# An antibody Fv against a reverse transcriptase zinc-binding domain

The binder covers a helix and its neighboring loops on a reverse transcriptase zinc-binding domain-containing protein from the PACMAD clade. This surface mixes hydrophobic, polar and positively charged side chains.

Target sequence: MECQTSISGDASSGQYSSKSTYDMLFLGSTSFGAFERVWKSWAPSKCSFFLWLAMHSRCWTADRLAKRGLPHPIACPLCDQEEETIQHLLISCVFARQFWYLLLRRSGLPNLSPDNALCSLKDWWSRAVEKVPRDLQSGFNSLVILGAWSLWRHRNDCVFNGRSPSLASVLTLAGDELRMWCLAGAKRLNLLSAVVFVFDPG

Starting Fv: VH: EVQLVESGGGLVQPGGSLRLSCAASGFTLDGIEMNWVRQAPGKGLEWVGFIVAFGPFSTTEYSTSVKGRFTISRDNSKNTLYLQMNSLRAEDTAVYYCARVDYRSMRYFWGQGTLVTVSS VL: DIQMTQSPSSLSASVGDRVTITCRASSSVYSVHWYQQKPGKAPKLLIYDTSTLESGVPSRFSGSGSGTDYTLTISSLQPEDFATYYCQQNLFVPPTFGQGTKLEIK

Co-folded model of the target and the binder:
């Protein structure tokens, strides 16, 4: 109880100057950008919560299970090439990069795909959204949450149900979710250049 | 310098098969969308299909006119793109181009083309 | 599928003329590319992203447009500009081309 209220009593108390206030506001502004994209975009609450955990590397991937001495896969369950971290799973994994390329290719935004294996989810998202026409940015943010959620669901299907990784399966999953989100009221997602029509699973 | 050189064209009878190659230099195929586009004599450009592959994962898409008869593949060790054409028809007669897609603008860099003639 | 419709299908013009070729998409495509093709040769990129000149392309070529309506302009036609011109959208699958515009020099 008292520890939260007395933490600011550190000997540097004379450091709360106008400069310190600017630093706090600037940091809050950066956090607010990521916060806004996750929580203000149209997505089911569970998908937004997953995305927030993923941006803070708090998802239960193989690297976190290993740290706790729990059974874990040796390599990423999607690509079987590198250790699974949440940033690898969602961004740098060759399976994930193929998925993002195809999802965005069919959404009319193929040049926004992750192209740098060193990118974090947060960094990639913040740079990519700047390249989207302003009236489409809200729908793009929803699509990012949808895509990341679809990768996570497919990863869990592979880990817990013994399925082999399948781009056709994850694209079908994403297309079905896209249709459902648009029907449920994701109007800005629906504006993204007839996105519903480009995700015919065929 | 990016270069694409198609080969393997020729005369083939209807119902026959032919395999085209596209040798790429100046870039590696991994992570690059590669397209086949054809042009019938005196006609416009018609997209045939594409392949994109990251590591072991590949995806192909085909125009409805060739789906089920044509197969696009790649060999990264030879840096070569292939178009396997089966059940060929007279309307498949065309110059076949391979094209590399620049991911920033999605513009094509074209090969020189190879002629396929399907005739009895 | 997004259809790309070029106008005119062909035209004749004299050296020095200003020539405009249009390309209309059946739905909004964000950007188009323009290719030049001379007889017996592969298509050559002139303009990408609607208005950006490819390296080595003369400044007499320009592109403009947005949404569904796009144009290629040659400000002062030269003898080497005899060719067929194609527009392309490639942001959506399948990629689609205009049917072509044959430019003949009088």
């Amino acid at each position: 109880m008292e520890c939260q209220t007395s933490i600011s009593g550190d000997a540097s108390s004379g450091q709360y100057s106008s400069k310190s206030t600017y630093d706090m506001l600037f940091l809050g502004s950066t956090s607010f950008g990521a916060f806004e994209r996750v929580w203000k975009s149209w997505a089911p609450s569970k998908c937004s919560f997953f995305l927030w955990l993923a941006m803070h590397s708090r998802c239960w991937t193989a690297d976190r299970l290993a740290k706790r001495g729990l059974p874990h896969p040796i390599a990423c369950p999607l690509c079987d090439q590198e250790e699974e971290t949440i940033q690898h799973l969602l961004i740098s994994c060759v399976f994930a990069r193929q998925f993002w390329y195809l999802l965005l290719r069919r959404s009319g935004l193929p040049n926004l795909s992750p192209d740098n294996a060193l990118c974090s989810l947060k960094d990639w998202w913040s740079r990519a959204v700047e390249k989207v026409p302003r009236d489409l940015q809200s729908g793009f943010n929803s699509l990012v949450i949808l895509g990341a959620w679809s990768l996570w669901r497919h990863r869990n299907d592979c880990v817990f149900n013994g399925r082999s990784p399948s781009l056709a399966s994850v694209l079908t999953l994403a297309g079905d979710e896209l249709r459902m989100w648009c029907l449920a009221g994701a109007k800005r997602l629906n504006l993204l250049s007839a996105v519903v029509f480009v995700f015919d699973p065929g | 310098e990016v270069q694409l050189v198609e080969s393997g064209g020729g005369l083939v009878q209807p119902g026959g098969s032919l395999r085209l190659s596209c040798a790429a230099s100046g870039f590696t195929l991994d992570g690059i969308e590669m397209n086949w586009v054809r042009q019938a004599p005196g006609k416009g450009l018609e997209w045939v299909g594409f392949i994109v592959a990251f590591g072991p994962f590949s995806t192909t898409e085909y125009s409805t006119s060739v789906k089920g008869r044509f197969t696009i593949s790649r060999d990264n060790s030879k840096n070569t793109l292939y178009l396997q054409m089966n059940s060929l028809r007279a309307e498949d007669t065309a110059v076949y181009y391979c094209a590399r897609v620049d991911y920033r603008s999605m513009r094509y860099f074209w090969g020189q083309g190879t002629l396929v003639t399907v005739s009895s | 599928d997004i259809q790309m419709t070029q106008s005119p299908s062909s035209l004749s013009a004299s050296v020095g003329d200003r020539v405009t070729i249009t390309c209309r998409a059946s739905s909004s495509v964000y950007s188009v590319h323009w290719y030049q093709q001379k007889p017996g040769k592969a298509p050559k990129l002139l303009i990408y992203d609607t208005s950006t000149l490819e390296s080595g392309v003369p400044s007499r070529f320009s592109g403009s447009g947005s949404g569904t309506d796009y144009t290629l302009t040659i400000s002062s036609l030269q003898p080497e500009d005899f060719a067929t011109y194609y527009c392309q959208q490639n942001l959506f699958v399948p990629p689609t081309f205009g049917q072509g515009t044959k430019l003949e020099i009088k």

All structures and binding outcomes here are computational predictions, and none has been measured. Numbering is sequential along each chain. Each round is compared with the parent, the best design so far.

## The light-chain CDR3 and the helix arginines

What does light-chain Val93Leu do, where the valine rests against target Arg105? Computed binding goes up, and the variant becomes the parent. Leucine touches both Arg105 and Arg106, probably because its extra length reaches more of their hydrocarbon stems.

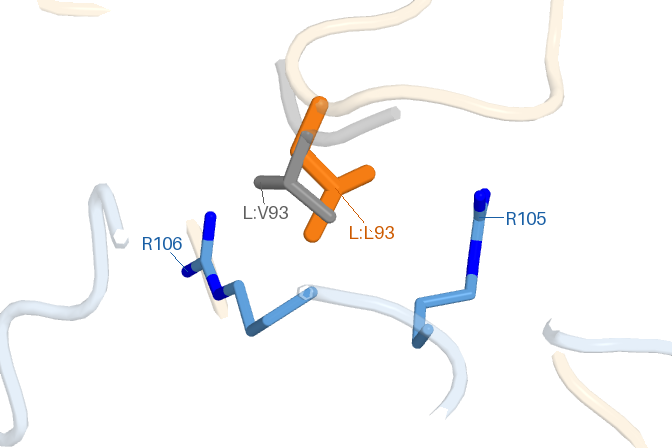
Light-chain Val93Leu beside target Arg105 and Arg106, with the old side chain gray, the new one orange and target residues blue. These views use one predicted model apiece and draw its polar contacts as dashes; the text counts only contacts that most of the models share.

## The heavy-chain loops along the helix

How does heavy-chain Pro56Asn fare, at a CDR2 position that grazes target Gln81 and Val94? It is computed to be strongly unfavorable. Asparagine brushes only Gln81. So small a contact change explains little; proline may instead hold the loop in shape.

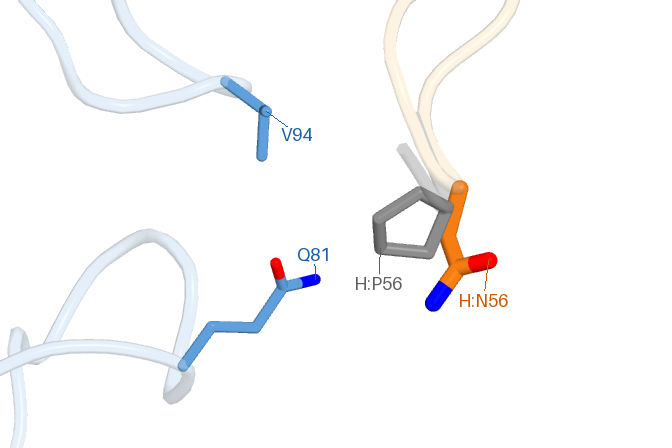
Heavy-chain Pro56Asn near target Gln81 and Val94.

What follows from heavy-chain Phe57Leu, where the ring nestles among target Cys79, Val94, Phe95, Gln98 and Leu167? Computed binding falls steeply. Leucine keeps only Phe95, the binder shifts, and light-chain Phe92 loses target Val195. This largely hydrophobic patch seems to need a broad ring.

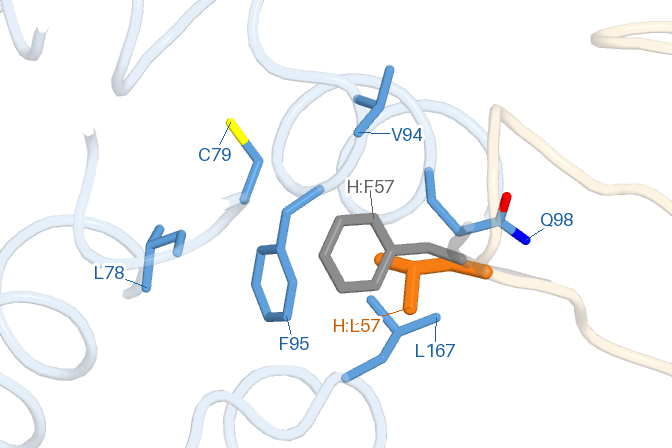
Heavy-chain Phe57Leu with target Cys79, Val94, Phe95, Gln98 and Leu167.

What about heavy-chain Thr59Ile with Tyr103Leu? The threonine hydrogen-bonds to target Gln98 and touches Leu102, while the tyrosine, in CDR3, bonds to the backbone of target Asn111 and Ser113. Computed binding is about level, and the parent stays. Ile59 lies against target Gln98, Tyr101 and Leu102, but Leu103 makes little contact, and heavy-chain Val52 and Phe54 lose their backbone bonds to Gln98. Added packing may offset the lost bonds.

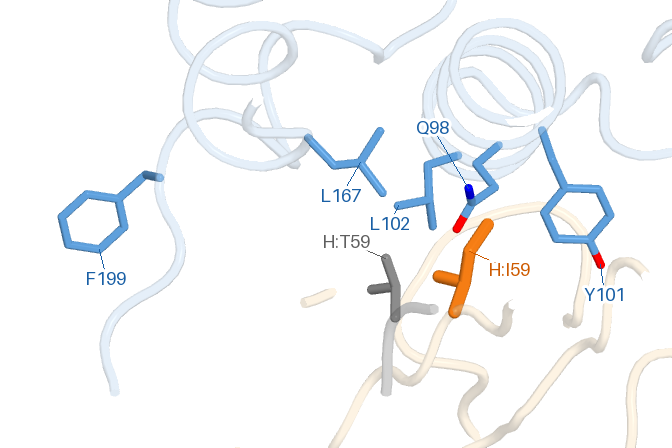
Heavy-chain Thr59Ile with target Gln98, Tyr101 and Leu102.

How does heavy-chain Phe57Arg, in the patch around target Phe95, combine with light-chain Leu93Ile, beside target Arg105 and Arg106? The pair is computed to be highly unfavorable. No reliable binding arrangement emerges. A charge in the hydrophobic patch is a plausible cause, though isoleucine may contribute.

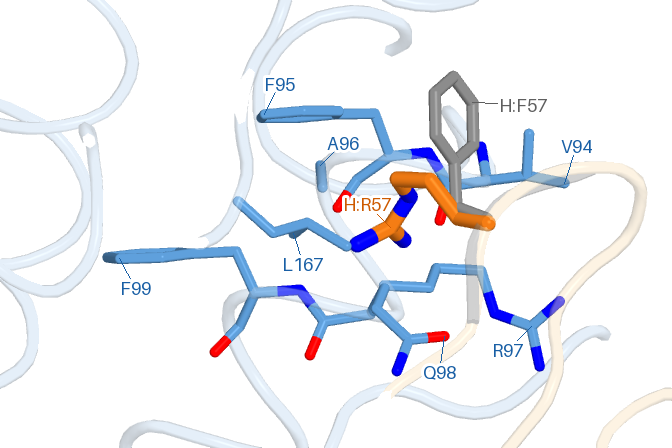
Heavy-chain Phe57Arg laid onto the parent's pose, near target Val94, Phe95, Gln98 and Leu167.

What happens with heavy-chain Glu33Tyr and light-chain Leu91Gln? The glutamate, in CDR1, hydrogen-bonds to target Tyr101 and forms a salt bridge with Arg105; the leucine touches target Gly108 and Pro110. Computed binding drops sharply, and the binder's placement becomes uncertain. Losing the charge pair or making a nonpolar contact polar could each be responsible.

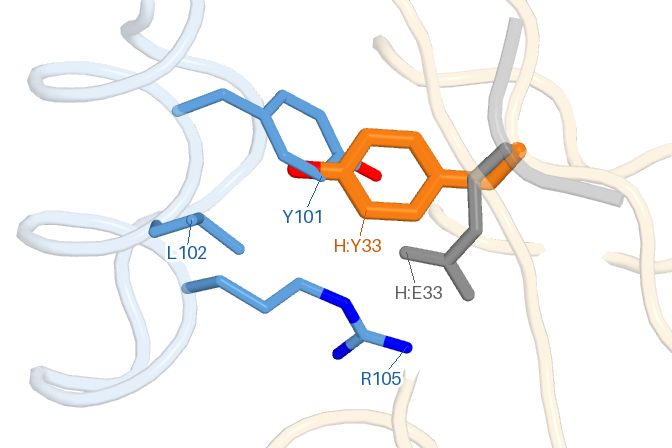
Heavy-chain Glu33Tyr overlaid on the parent's pose, by target Tyr101 and Arg105.

What comes of heavy-chain Val52Met with Phe54Tyr? Both original residues bond to target Gln98 through the backbone and touch Tyr101, and the phenylalanine also lies against Arg97 and Gln98. Computed binding goes down. Met52 touches Gln98 and Tyr101 without the backbone bond, while Tyr54 trades Tyr101 for Val94. The altered fit along the helix may be the cost.

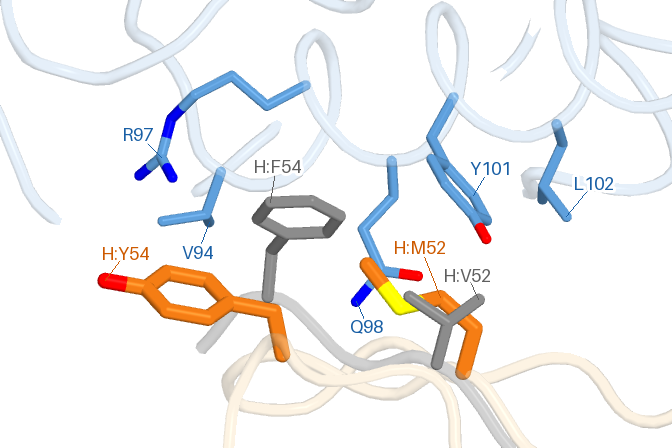
Heavy-chain Val52Met and Phe54Tyr with target Val94, Arg97, Gln98 and Tyr101.

And heavy-chain Phe54Tyr alone, at that seat against target Arg97, Gln98 and Tyr101? It is computed to be very unfavorable. Only its backbone bond to Gln98 survives, and heavy-chain Phe57 also loses Gln98. The hydroxyl probably unseats the ring, an effect that Met52 appears to soften in the previous round.

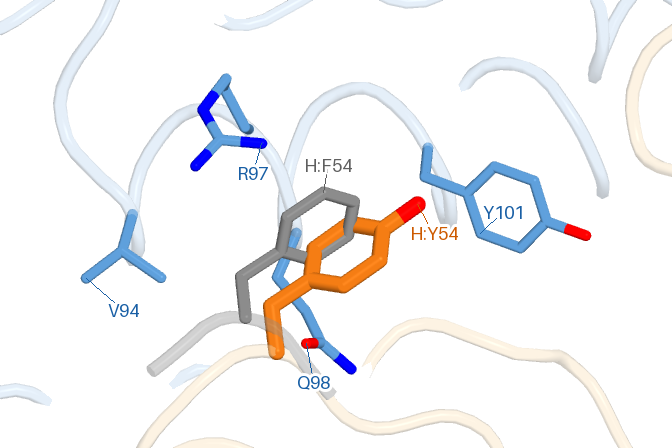
Heavy-chain Phe54Tyr with target Arg97, Gln98 and Tyr101.

How do heavy-chain Glu33Gln and Tyr103Asn fare, where the glutamate engages target Tyr101 and Arg105 and the tyrosine engages Asn111 and Ser113? Computed binding goes far down, with no dependable pose. Glutamine keeps the shape but lacks the charge, again pointing to the salt bridge, although Asn103 may share the blame.

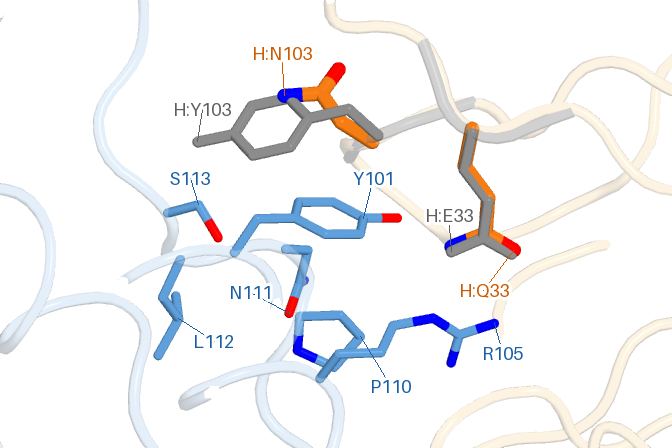
Heavy-chain Glu33Gln and Tyr103Asn placed on the parent's pose, near target Tyr101, Arg105, Asn111 and Ser113.

What of heavy-chain Pro56Gly with Thr59Ile, where the proline skims target Gln81 and Val94 and the threonine meets Gln98 and Leu102? The combination is computed to be strongly unfavorable, and its position on the target is unresolved. Ile59 is tolerated in an earlier pairing, so suspicion falls on glycine loosening the loop.

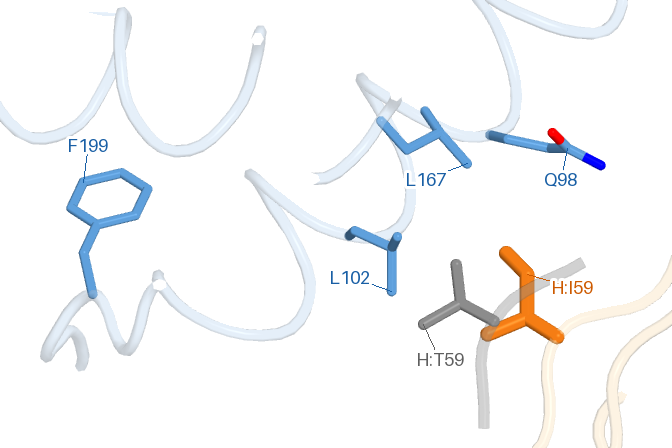
Heavy-chain Thr59Ile near target Gln98 and Leu102.

What does heavy-chain Phe54Arg do to the contact with target Arg97, Gln98 and Tyr101? Computed binding plunges. The model finds no convincing complex, perhaps because the mutation removes the ring and puts a positive charge near Arg97.

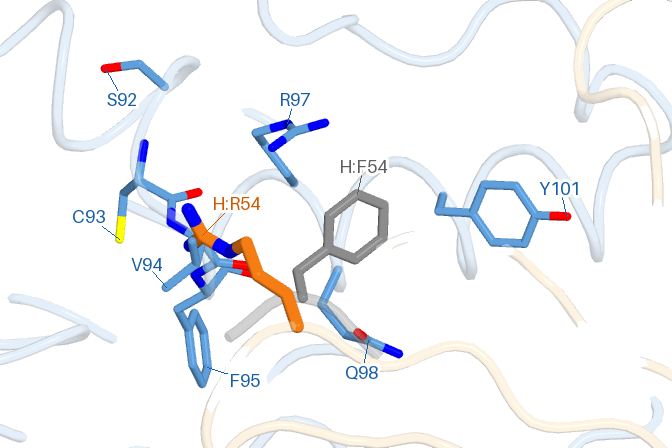
Heavy-chain Phe54Arg superimposed on the parent's pose, near target Arg97, Gln98 and Tyr101.

How about heavy-chain Phe54Leu, at the same site, with Met106Leu, where the methionine touches target Arg105 and Pro110? Together they are computed to be highly unfavorable, leaving no trustworthy pose. Both positions stay hydrophobic, so shape probably matters, but the two effects cannot be separated.

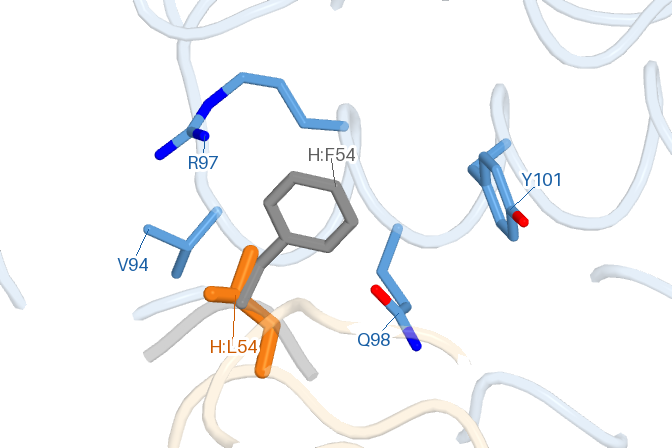
Heavy-chain Phe54Leu with target Arg97, Gln98 and Tyr101.

Where does heavy-chain Phe57Thr lead, replacing the ring that spans target Cys79, Val94, Phe95, Gln98 and Leu167? Computed binding declines. Threonine only brushes Gln98 and Leu167, apparently leaving the patch unfilled. The contacts do not explain why it costs less than leucine.

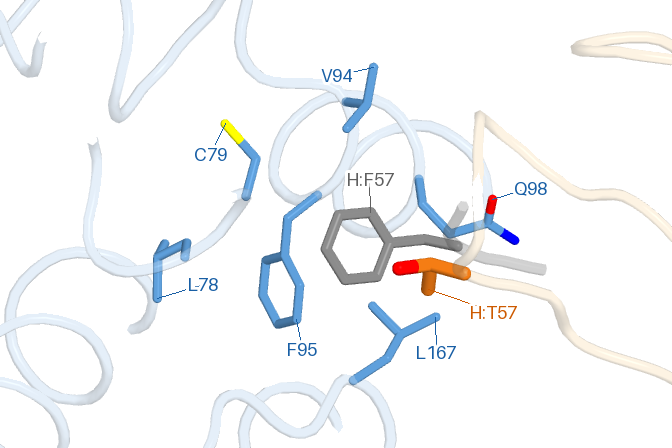
Heavy-chain Phe57Thr with target Cys79, Val94, Phe95, Gln98 and Leu167.

## Around the target's Pro110 loop

What results from heavy-chain Ser58Thr with light-chain Leu91Tyr? The serine grazes target Gln98 and Leu167, and the leucine rests on target Gly108 and Pro110. The pair is computed to be favorable and is carried forward. Thr58 brushes Gln98, Tyr91 lies against Pro110, and light-chain Tyr30 gains target Leu109. The loop may fit more snugly, but neither mutation can be credited alone.

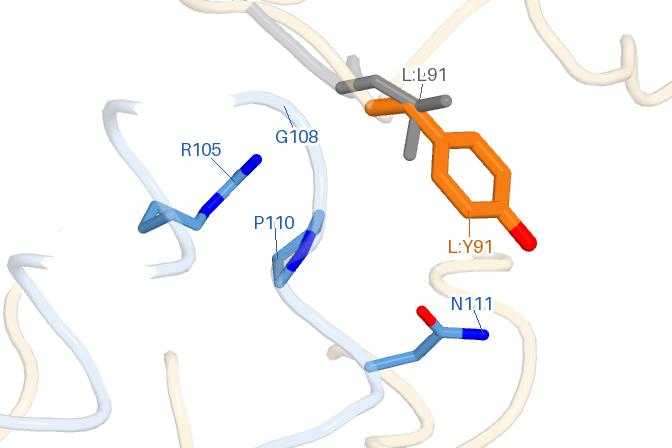
Light-chain Leu91Tyr with target Gly108 and Pro110.

What does light-chain Tyr91Met change at that contact with target Pro110? Computed binding holds roughly steady, so the parent keeps tyrosine. Methionine also touches Pro110, while light-chain Tyr30 loses target Leu109 and heavy-chain Tyr103 gains target Asp115. Neither an aromatic ring here nor the Leu109 contact seems essential.

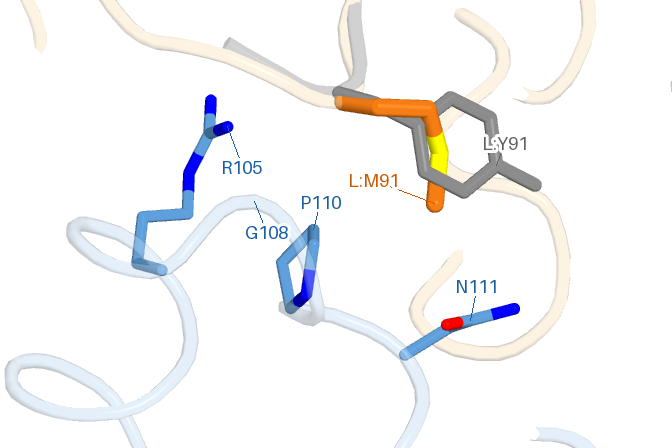
Light-chain Tyr91Met with target Gly108 and Pro110.

How does heavy-chain Arg104Pro fare, where the arginine makes a backbone hydrogen bond with target Asn111? Computed binding rises, and the mutation is kept. The bond persists, while heavy-chain Tyr103 gives up its bonds to the target's Asn111 and Ser113 backbone to pack against and hydrogen-bond with Tyr101. Proline may stiffen CDR3 in a shape that aims the tyrosine at the helix.

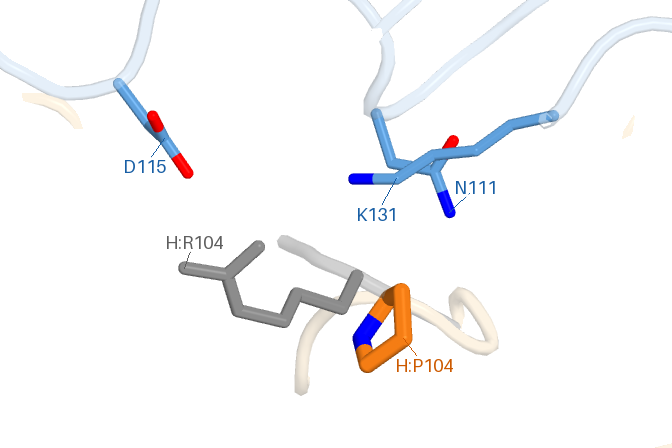
Heavy-chain Arg104Pro near target Asn111, Asp115 and Lys131.

## The whole interface

The best design carries heavy-chain Ser58Thr and Arg104Pro with light-chain Leu91Tyr and Val93Leu. Its computed binding is far above that of the starting Fv, and its interface is predicted with confidence.

Final Fv: VH: EVQLVESGGGLVQPGGSLRLSCAASGFTLDGIEMNWVRQAPGKGLEWVGFIVAFGPFTTTEYSTSVKGRFTISRDNSKNTLYLQMNSLRAEDTAVYYCARVDYPSMRYFWGQGTLVTVSS VL: DIQMTQSPSSLSASVGDRVTITCRASSSVYSVHWYQQKPGKAPKLLIYDTSTLESGVPSRFSGSGSGTDYTLTISSLQPEDFATYYCQQNYFLPPTFGQGTKLEIK

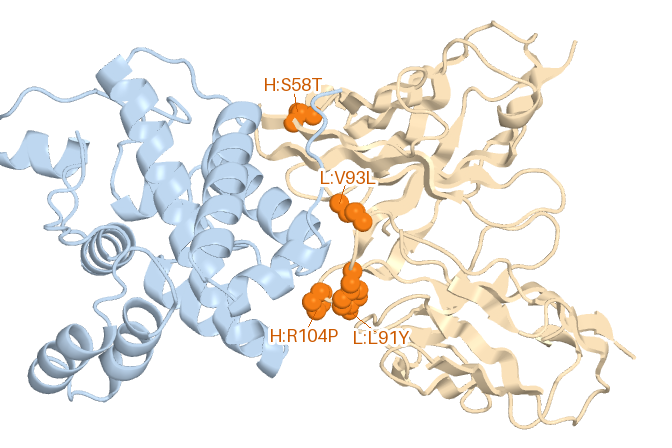
The final complex, with the target pale blue, the binder pale orange and side chains that differ from the start as orange spheres.

What does this target want from a binder? The predictions favor phenylalanine at heavy-chain 54 and 57, against the helix and its adjoining hydrophobic patch, with Pro56 between them. They favor proline at heavy-chain 104 and support keeping heavy-chain Glu33 and Glu61 opposite target Arg105 and Arg106, although Glu33 is changed only in pairs and Glu61 is untested. In the light chain, they favor Leu93 along those arginines and accept tyrosine or methionine at 91 against target Pro110. The changes to avoid, by these predictions, are smaller, charged or hydroxyl-bearing replacements for the two heavy-chain phenylalanines, loss of heavy-chain Pro56, and probably loss of the charge at heavy-chain 33.